The target is a HAD hydrolase family protein from Chloroflexota.

Target sequence: MRKLNIFFDVDNTLLMWDGSLRNHTRDVFQRILDQGHLIYIWSGVGIRRWEMEVNKLDHYVTDYFIKPLYDHRARLPKLGVTVEPDFVIDDHRSVVEVFGGYHIPDIATPDDEELLRVAEAIEARARGEPDGESPRLIPSDGQPPTVQG

Starting nanobody, numbered sequentially along the chain: EVQLVESGGGLVQPGGSLRLSCAASGFISPFDIMAWFRQAPGKEREGVSGIDINTGKTYYADSVKGRFTISSDNAKNTVYLQMNSLRPEDTAVYYCARRIAERISATEVKVKRYWGKGTLVTVSS

Backbone model:
């Protein structure tokens, strides 16, 4: 099973626009760590350490980065991103199309279970299984990694 | 400081229309979201519509799609909710909300949310 660098966006991915935490976040973060993966948080607005701390999620997080909003791969060094994103969860499709991952809906119903689907997808990817047929599960663009480590 | 002032609520018959306004003051941020929420008696507050001030991207709850339209006049720091084809179940207090990224350090931000006092919309014959 391959150890993956898992990158989560914050707004409309983990924290909905009313400030509520998306369902299953803690359980899924624990599940990702239990499988031997690393969790990174990034956001186009800046470093989001405070939100992870107030939500008691910071102990799951390996590091924080500023997310590139364009020229995604080329901008990683300039933004200080020191590890290659292996699987990206984001409500904005463009960054997911570059690195591969899960295009999560920007709307969460009260019974939202999207993060459970994310956890299943990460586990399948780590086992080297072909992606399922979900339109939300997106392969990487196939370009060489920008960052080694 | 950031203040939000709602207006435009009132009593309207089913099938009627109302236009809500939310005038903002205070911070202007490149990551600025304004939104409408509503709370009916005995119910939890729910999201209605939102707009990213910088990109113009809009969001609508399924229950209001096709009937409500959110827009902004950025020169006036004002967001509008045009509510058409109103139904009795749209009866609620409507709240304006604003989500702003505030800088803590050179790179670190926290996202702050601000709420208006609300404006009552009653849809009744």
């Amino acid at each position: 099973m391959r150890k993956l660098n898992i990158f989560f966006d914050v707004d409309n991915t983990l924290l909905m626009w009313d400030g509520s935490l998306r369902n299953h976040t803690r359980d899924v973060f624990q599940r990702i760590l239990d499988q031997g993966h690393l969790i990174y948080i990034w956001s186009g607005v800046g470093i989001r350490r405070w939100e992870m701390e107030v939500n008691k999620l910071d102990h799951y997080v390996t590091d924080y980065f500023i997310k590139p909003l364009y020229d995604h791969r080329a901008r990683l060094p300039k933004l200080g991103v020191t590890v290659e994103p292996d699987f990206v969860i984001d409500d904005h499709r463009s960054v997911v199309e570059v690195f591969g991952g899960y295009h999560i809906p920007d709307i969460a119903t009260p019974d939202d279970e999207e993060l459970l689907r994310v956890a299943e997808a990460i586990e399948a990817r780590a086992r080297g299984e072909p992606d399922g047929e979900s339109p939300r599960l997106i392969p990487s663009d196939g370009q060489p990694p920008t960052v080694q480590g | 400081e950031v203040q939000l002032v709602e207006s435009g609520g009132g009593l309207v018959q089913p099938g009627g229309s109302l236009r809500l306004s939310c005038a903002a003051s205070g911070f202007i941020s490149p990551f600025d979201i304004m939104a409408w929420f509503r709370q009916a008696p005995g119910k939890e507050r729910e999201g209605v519509s939102g707009i990213d001030i910088n990109t113009g991207k809009t969001y609508y709850a399924d229950s209001v799609k096709g009937r409500f339209t959110i827009s902004s006049d950025n020169a006036k720091n004002t967001v509008y909710l045009q509510m058409n084809s109103l139904r009795p179940e749209d009866t609620a207090v409507y709240y304006c909300a604003r989500r702003i990224a505030e800088r803590i350090s050179a790179t670190e931000v926290k996202v702050k949310r601000y709420w208006g006092k609300g404006t009552l919309v009653t849809v009744s014959s």

Every structure and outcome here is computed, and none has been confirmed by experiment.

Problem. How does the starting nanobody, the first parent sequence, respond to Y59V/A101W/V109E, in CDR2 and CDR3?

Solution. The modelled interface deteriorates sharply, with no reliable pose. In the parent, Tyr59 packs on target Trp17, Ala101 grazes target Val45, and Val109 rests on target Val45 and Gly46. Lost aromatic packing, added bulk or a charge against a nonpolar surface could each be responsible. The parent stays, as it does whenever a variant fails to outperform it.

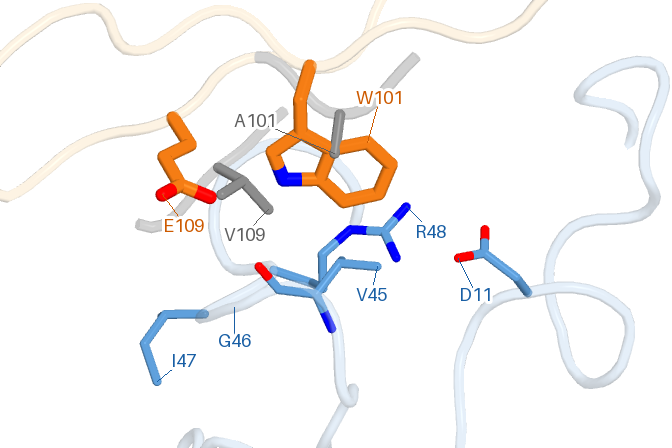
V109E and A101W laid onto the parent's pose near target Val45, Gly46 and Ile47, with old side chains gray, new ones orange and target residues blue. Here and below, any dashes link polar atoms that lie close in one sampled model; the text counts only contacts that most of the models share.

Problem. What does E108Y/V111I do in CDR3?

Solution. It underperforms in silico, and its pose is uncertain. The parent's Glu108 lies against target Ile47, while Val111 packs on target Arg48 and makes a backbone hydrogen bond to target Glu51. Both replacements are larger and may crowd this stretch.

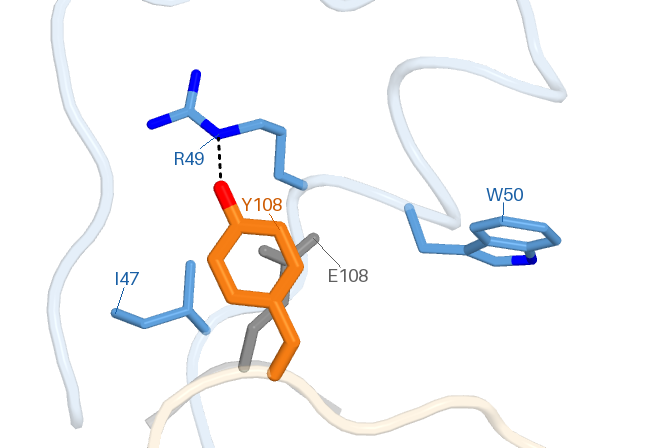
E108Y beside target Ile47, Arg49 and Trp50.

Problem. How does P30S/T55S, in CDR1 and CDR2, fare?

Solution. It brings a predicted gain and becomes the parent sequence. Neither position touches the target consistently, before or after, and the nanobody's Thr107 loses its packing on target Ile66. The contacts do not explain the gain.

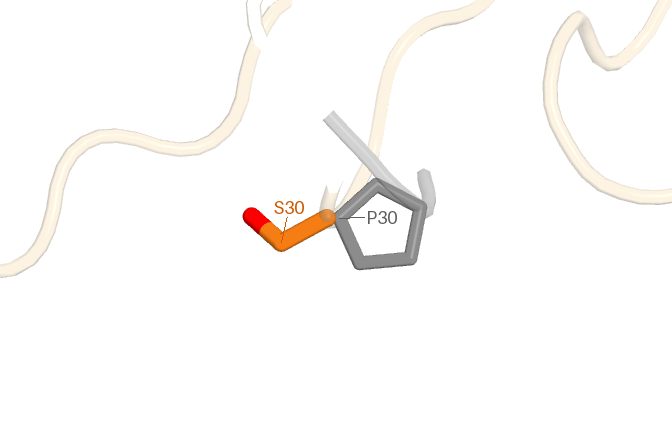
P30S, with no target residue close enough to draw.

Problem. What follows from I33T/R99K, in CDR1 and CDR3?

Solution. The prediction is essentially unchanged. Both positions still pack on target Trp17, and lysine preserves arginine's positive charge. Elsewhere, the nanobody's Lys57 gains a hydrogen bond to target His92 while its Arg113 loses one to the backbone of target Met16, perhaps an even trade.

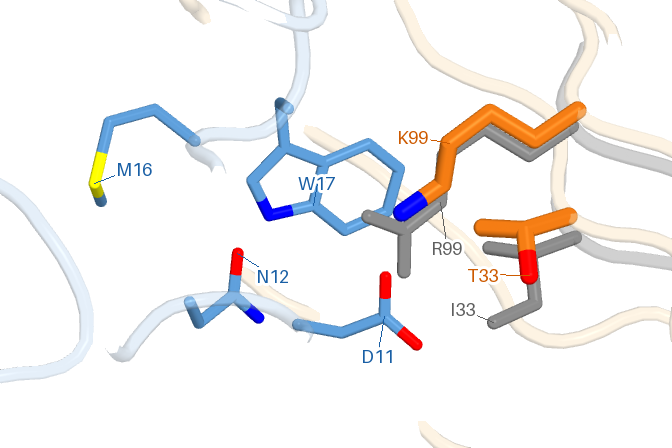
R99K and I33T near target Asp11, Asn12, Met16 and Trp17.

Problem. How does F31W/T107I, in CDR1 and CDR3, compare?

Solution. It performs about the same in silico. Trp31 keeps phenylalanine's contact with target Val45 and also reaches target Asp11. The nanobody's new Ile107 retains the backbone hydrogen bond to target Ile47 and adds packing there, and its Arg99 gains a hydrogen bond to target Asn12. Extra contacts evidently need not improve a design.

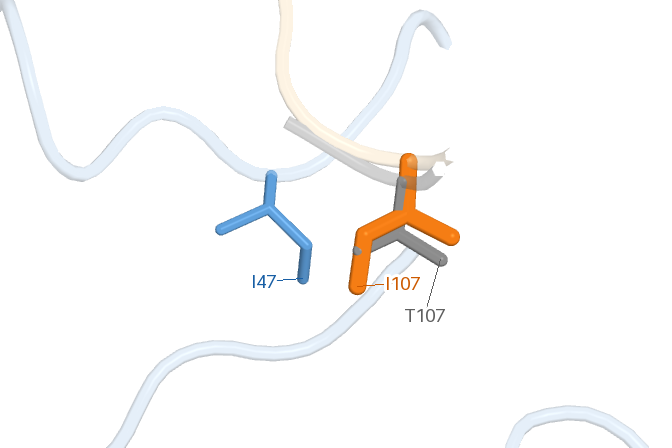
T107I next to target Ile47.

Problem. What happens with F31D/R99F/I104V, in CDR1 and CDR3?

Solution. The predicted loss is large, and no dependable pose emerges. The parent's Phe31, Arg99 and Ile104 pack on target Val45, Trp17 and Trp50, respectively. Placing an acid by a hydrophobic residue, or removing a positive charge near the target's aspartates, could plausibly do the damage.

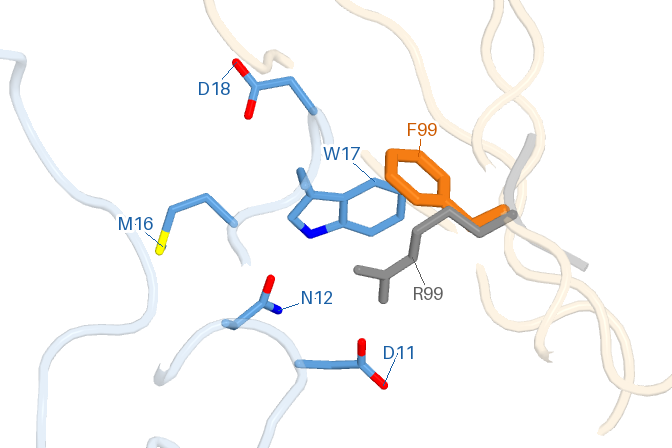
R99F laid onto the parent's pose near target Asp11, Trp17 and Asp18.

Problem. Where does I33L/K57R/V109I, spanning all three CDRs, leave the design?

Solution. It is less likely to bind, by the model. Leu33 still packs on target Trp17. Lys57 only brushed target His92, whereas Arg57 packs on it, hydrogen-bonds to it and forms a salt bridge with target Asp106. Ile109 keeps valine's contacts, but nearby Val111 loses its packing on target Arg48, so the extra bulk may nudge CDR3 out of place.

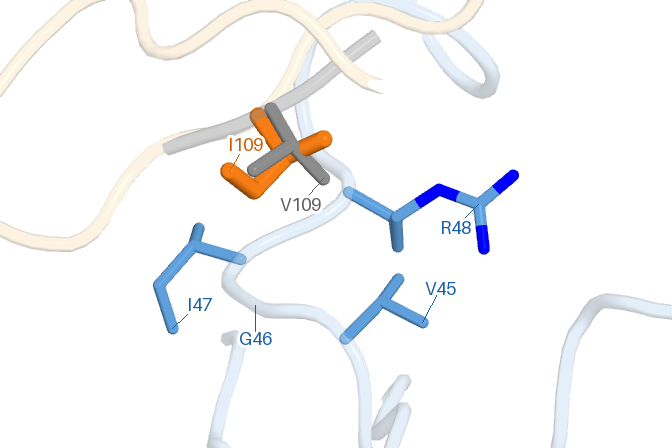
V109I against target Val45, Gly46, Ile47 and Arg48.

Problem. What is the effect of F31M/I104D/E108D, in CDR1 and CDR3?

Solution. The modelled interface holds about level. Met31 takes over the packing on target Val45. Asp104 gives up isoleucine's contact with target Trp50, while Asp108 stays on target Ile47 and adds a salt bridge to target Arg49. These changes may offset each other, or each may matter little.

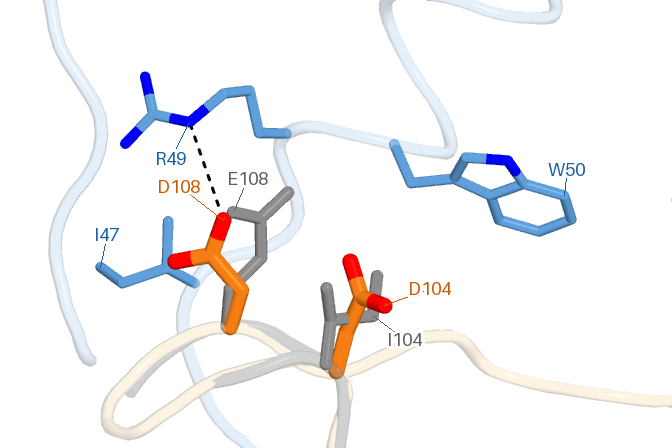
E108D and I104D near target Ile47, Arg49 and Trp50.

Problem. What does V109L do on its own in CDR3?

Solution. The variant underperforms badly in silico and has no trustworthy pose. Val109 sits on target Val45 and Gly46, with its backbone hydrogen-bonded to that of target Ile47. Leucine is longer and branches farther from the backbone, so it probably cannot fit while the two chains stay paired. Here the loss belongs to one swap.

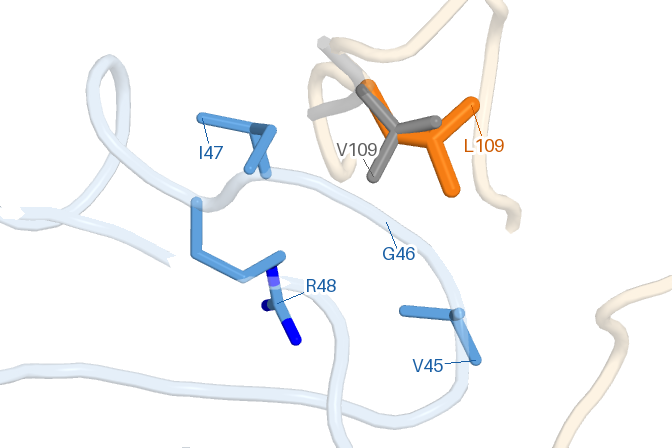
V109L beside target Val45, Gly46, Ile47 and Arg48.

Problem. How does I33L/R103Q/K110R, in CDR1 and CDR3, perform?

Solution. There is no clear predicted gain or loss. Leu33 remains on target Trp17, Gln103 drops arginine's marginal contact with target Val45, and Arg110 packs on target Trp50 as lysine did. The tolerance of I33L here suggests that the deficit of I33L/K57R/V109I came from its other swaps.

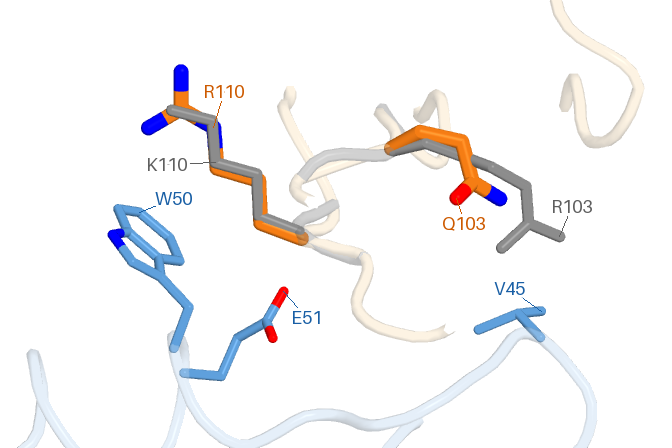
K110R and R103Q near target Val45, Trp50 and Glu51.

Problem. What comes of I33F/I104V, in CDR1 and CDR3?

Solution. By the model, binding is about as likely as before. Phe33 only skims target Trp17, where isoleucine packed, and Val104 falls away from target Trp50. The nanobody's Thr107 regains contact with target Ile66. Neither of the weakened contacts seems essential.

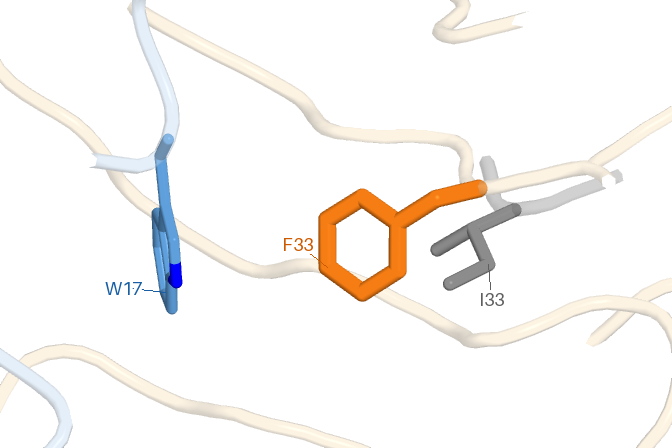
I33F next to target Trp17.

Problem. How does the single CDR3 swap K110P fare?

Solution. The modelled interface improves, and this variant becomes the parent sequence. Proline packs on target Trp50, as lysine did, but its ring also restrains the backbone and may hold CDR3 in a suitable shape.

Contacts shift elsewhere too. The nanobody's Phe31 reaches target Asp11, its Lys57 forms a salt bridge with target Asp106, and its Tyr59 hydrogen-bonds to target Asn12. Its Ile33 and Phe37 leave target Trp17, and its Ile104 leaves target Trp50.

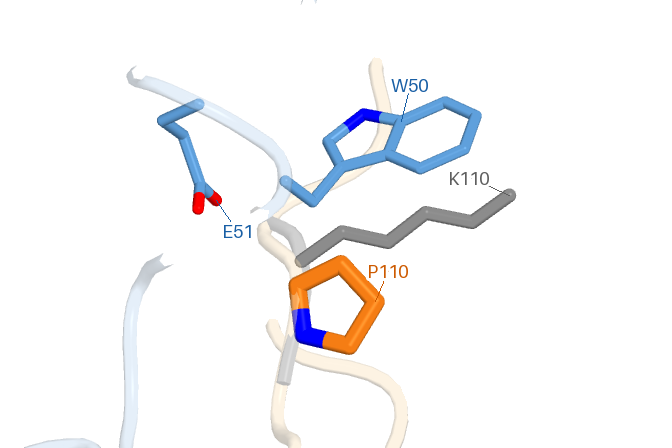
K110P beside target Trp50 and Glu51.

Problem. What does A35R/Y59F, in CDR1 and CDR2, do?

Solution. It causes a large predicted loss, leaving no credible pose. The parent's small Ala35 packs on target Trp17, where a long, charged arginine may have no room. Phenylalanine also removes the hydroxyl of Tyr59, which hydrogen-bonds to target Asn12. This variant alone cannot separate the two effects.

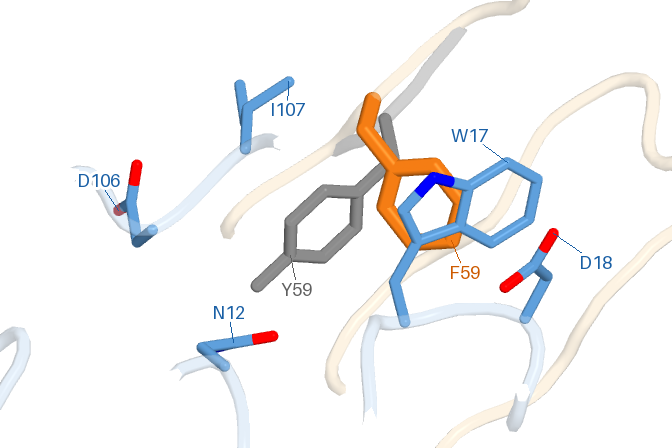
Y59F laid onto the parent's pose near target Asn12, Trp17 and Ile107.

Problem. And what does Y59F do by itself?

Solution. It roughly matches the parent in silico. Phe59 keeps the packing on target Trp17 but loses the hydrogen bond to target Asn12 and the contact with target Ile107. The hydroxyl therefore looks dispensable, which points to A35R as the main cause of the previous loss.

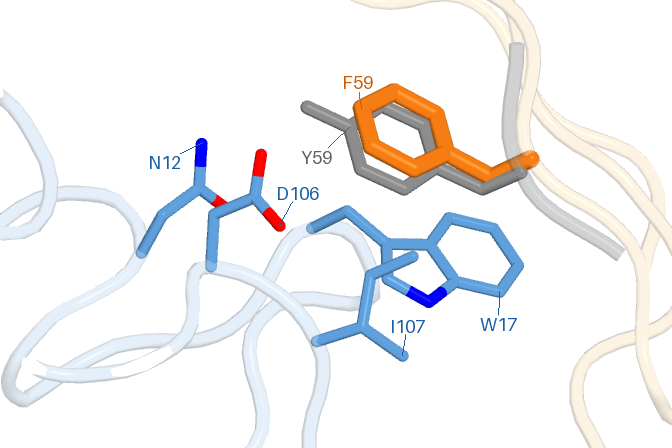
Y59F near target Asn12, Trp17, Asp106 and Ile107.

Problem. How does CDR3 respond to T107I/V109I/V111F?

Solution. The modelled interface deteriorates greatly. Nanobody positions 107 and 109 both lose their backbone hydrogen bonds to target Ile47, and Ile109 hardly reaches target Val45 and Gly46. Phe111 packs on target Val45 and Arg48 but lacks valine's backbone bond to target Glu51. Since T107I was tolerated earlier, bulk at 109 and 111 is the likelier reason the chains separate.

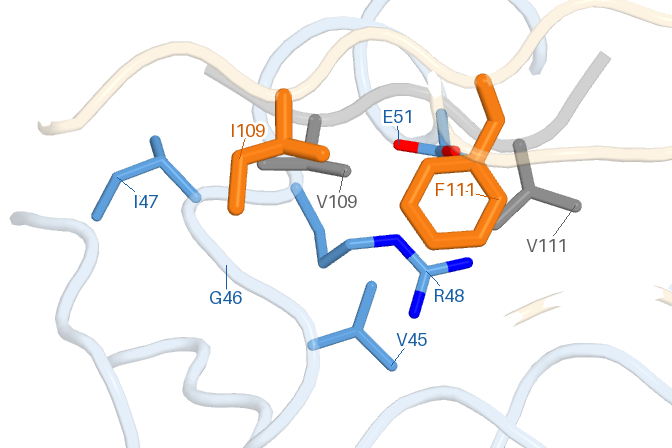
V111F and V109I near target Val45, Gly46, Ile47, Arg48 and Glu51.

Problem. What is the result of T107S/P110S, also in CDR3?

Solution. The variant is far less likely to bind, by the model, and its pose shifts. Ser107 keeps the backbone bond to target Ile47, while Ser110 trades packing on target Trp50 for a hydrogen bond to target Glu51. The nanobody's Lys57 and Tyr59 lose their links to target Asp106, Asn12 and Ile107, although its Ile33 and Phe37 return to target Trp17. Lysine, arginine and proline at 110 all covered target Trp50, so losing that cover may matter, but T107S could contribute.

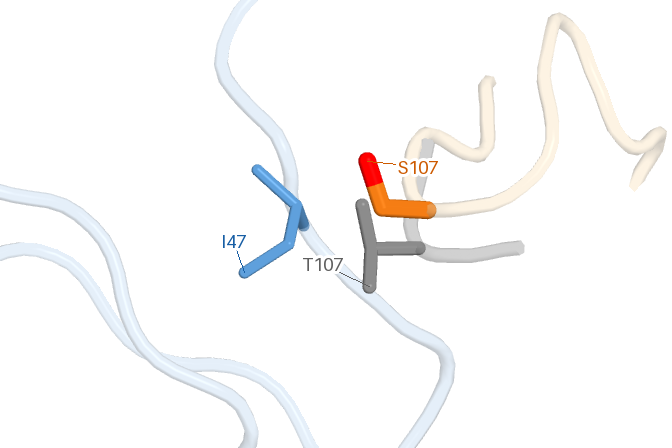
T107S next to target Ile47.

Problem. How does I28T/F31Y/R113M, in CDR1 and CDR3, compare?

Solution. It outperforms the parent sequence by a wide margin in silico and replaces it. Position 28 has no stable target contact either way, and Tyr31 packs on target Asp11 and Val45 as phenylalanine did. Met113 gives up arginine's hydrogen bond to the backbone of target Asp18 and only grazes that residue and target Gly19.

The nanobody's Ile33 returns to target Trp17, and its Arg99 gains packing on target Asp18 while losing a salt bridge to target Asp11. These contacts do not readily explain so large a gain, and no single swap can be credited.

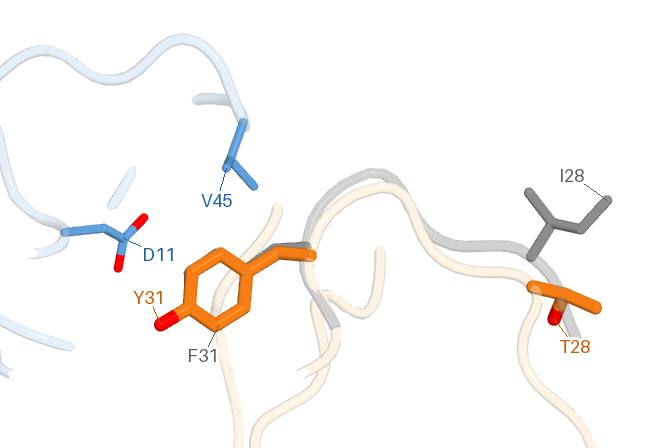
F31Y and I28T, with target Asp11 and Val45.

Problem. What happens with R99W/E108I in CDR3?

Solution. A steep predicted loss follows, with no well-defined pose. The parent's Arg99, though near the like-charged target Arg48, hydrogen-bonds to the backbone of target Met16 and Trp17 and packs on target Asp18 and Gly19. Its Glu108 packs on target Ile47 and forms a salt bridge with target Arg49. Tryptophan and isoleucine are unlikely to reproduce these polar interactions, and either swap could be at fault.

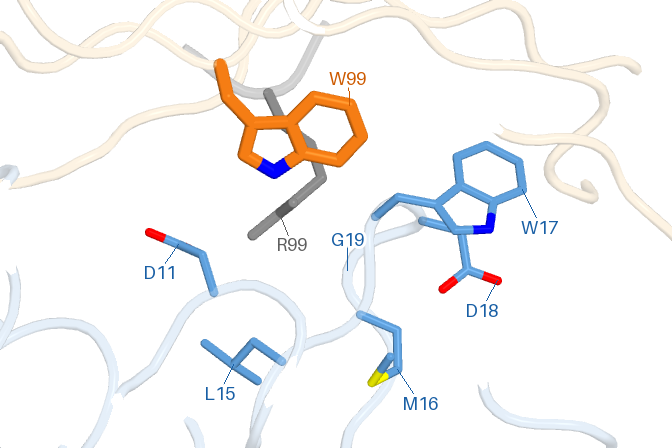
R99W laid onto the parent's pose near target Met16, Trp17, Asp18 and Gly19.

The best design overall carries I28T/P30S/F31Y/T55S/K110P/R113M. It far outperforms the starting nanobody in silico, with a confidently predicted interface.

Final sequence: EVQLVESGGGLVQPGGSLRLSCAASGFTSSYDIMAWFRQAPGKEREGVSGIDINSGKTYYADSVKGRFTISSDNAKNTVYLQMNSLRPEDTAVYYCARRIAERISATEVPVKMYWGKGTLVTVSS

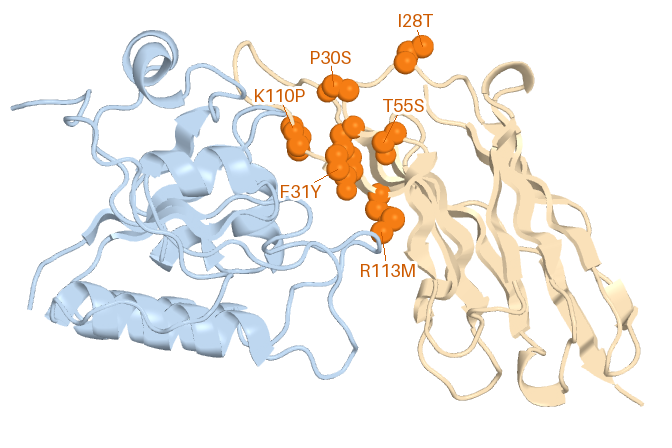
The final complex, with the target pale blue, the nanobody pale orange and the side chains that differ from the start shown as orange spheres.

The predictions favor a CDR3 that lies closely along target residues 45 to 51, with backbone hydrogen bonds from nanobody positions 107 and 109 to target Ile47 and from 111 to target Glu51. Valine suits 109 and 111, since every variant that enlarged either did worse. Proline is the preferred residue at 110, against target Trp50, and an acid at 108 can pair with target Arg49.

Around target Trp17, the predictions favor a small residue at nanobody position 35, an aromatic ring at 59 and a long, positively charged side chain at 99. Position 31 accepts aromatic residues or methionine against target Val45, while 33 and 104 appear forgiving.

The clearest thing to avoid is leucine at 109, followed by arginine at 35. Aromatics at 99, aspartate at 31, a hydrophobic residue at 108 and serine at 110 are also suspect, though each appears only alongside other swaps. Above all, the predictions favor preserving the close fit of CDR3 over adding bulk or extra contacts.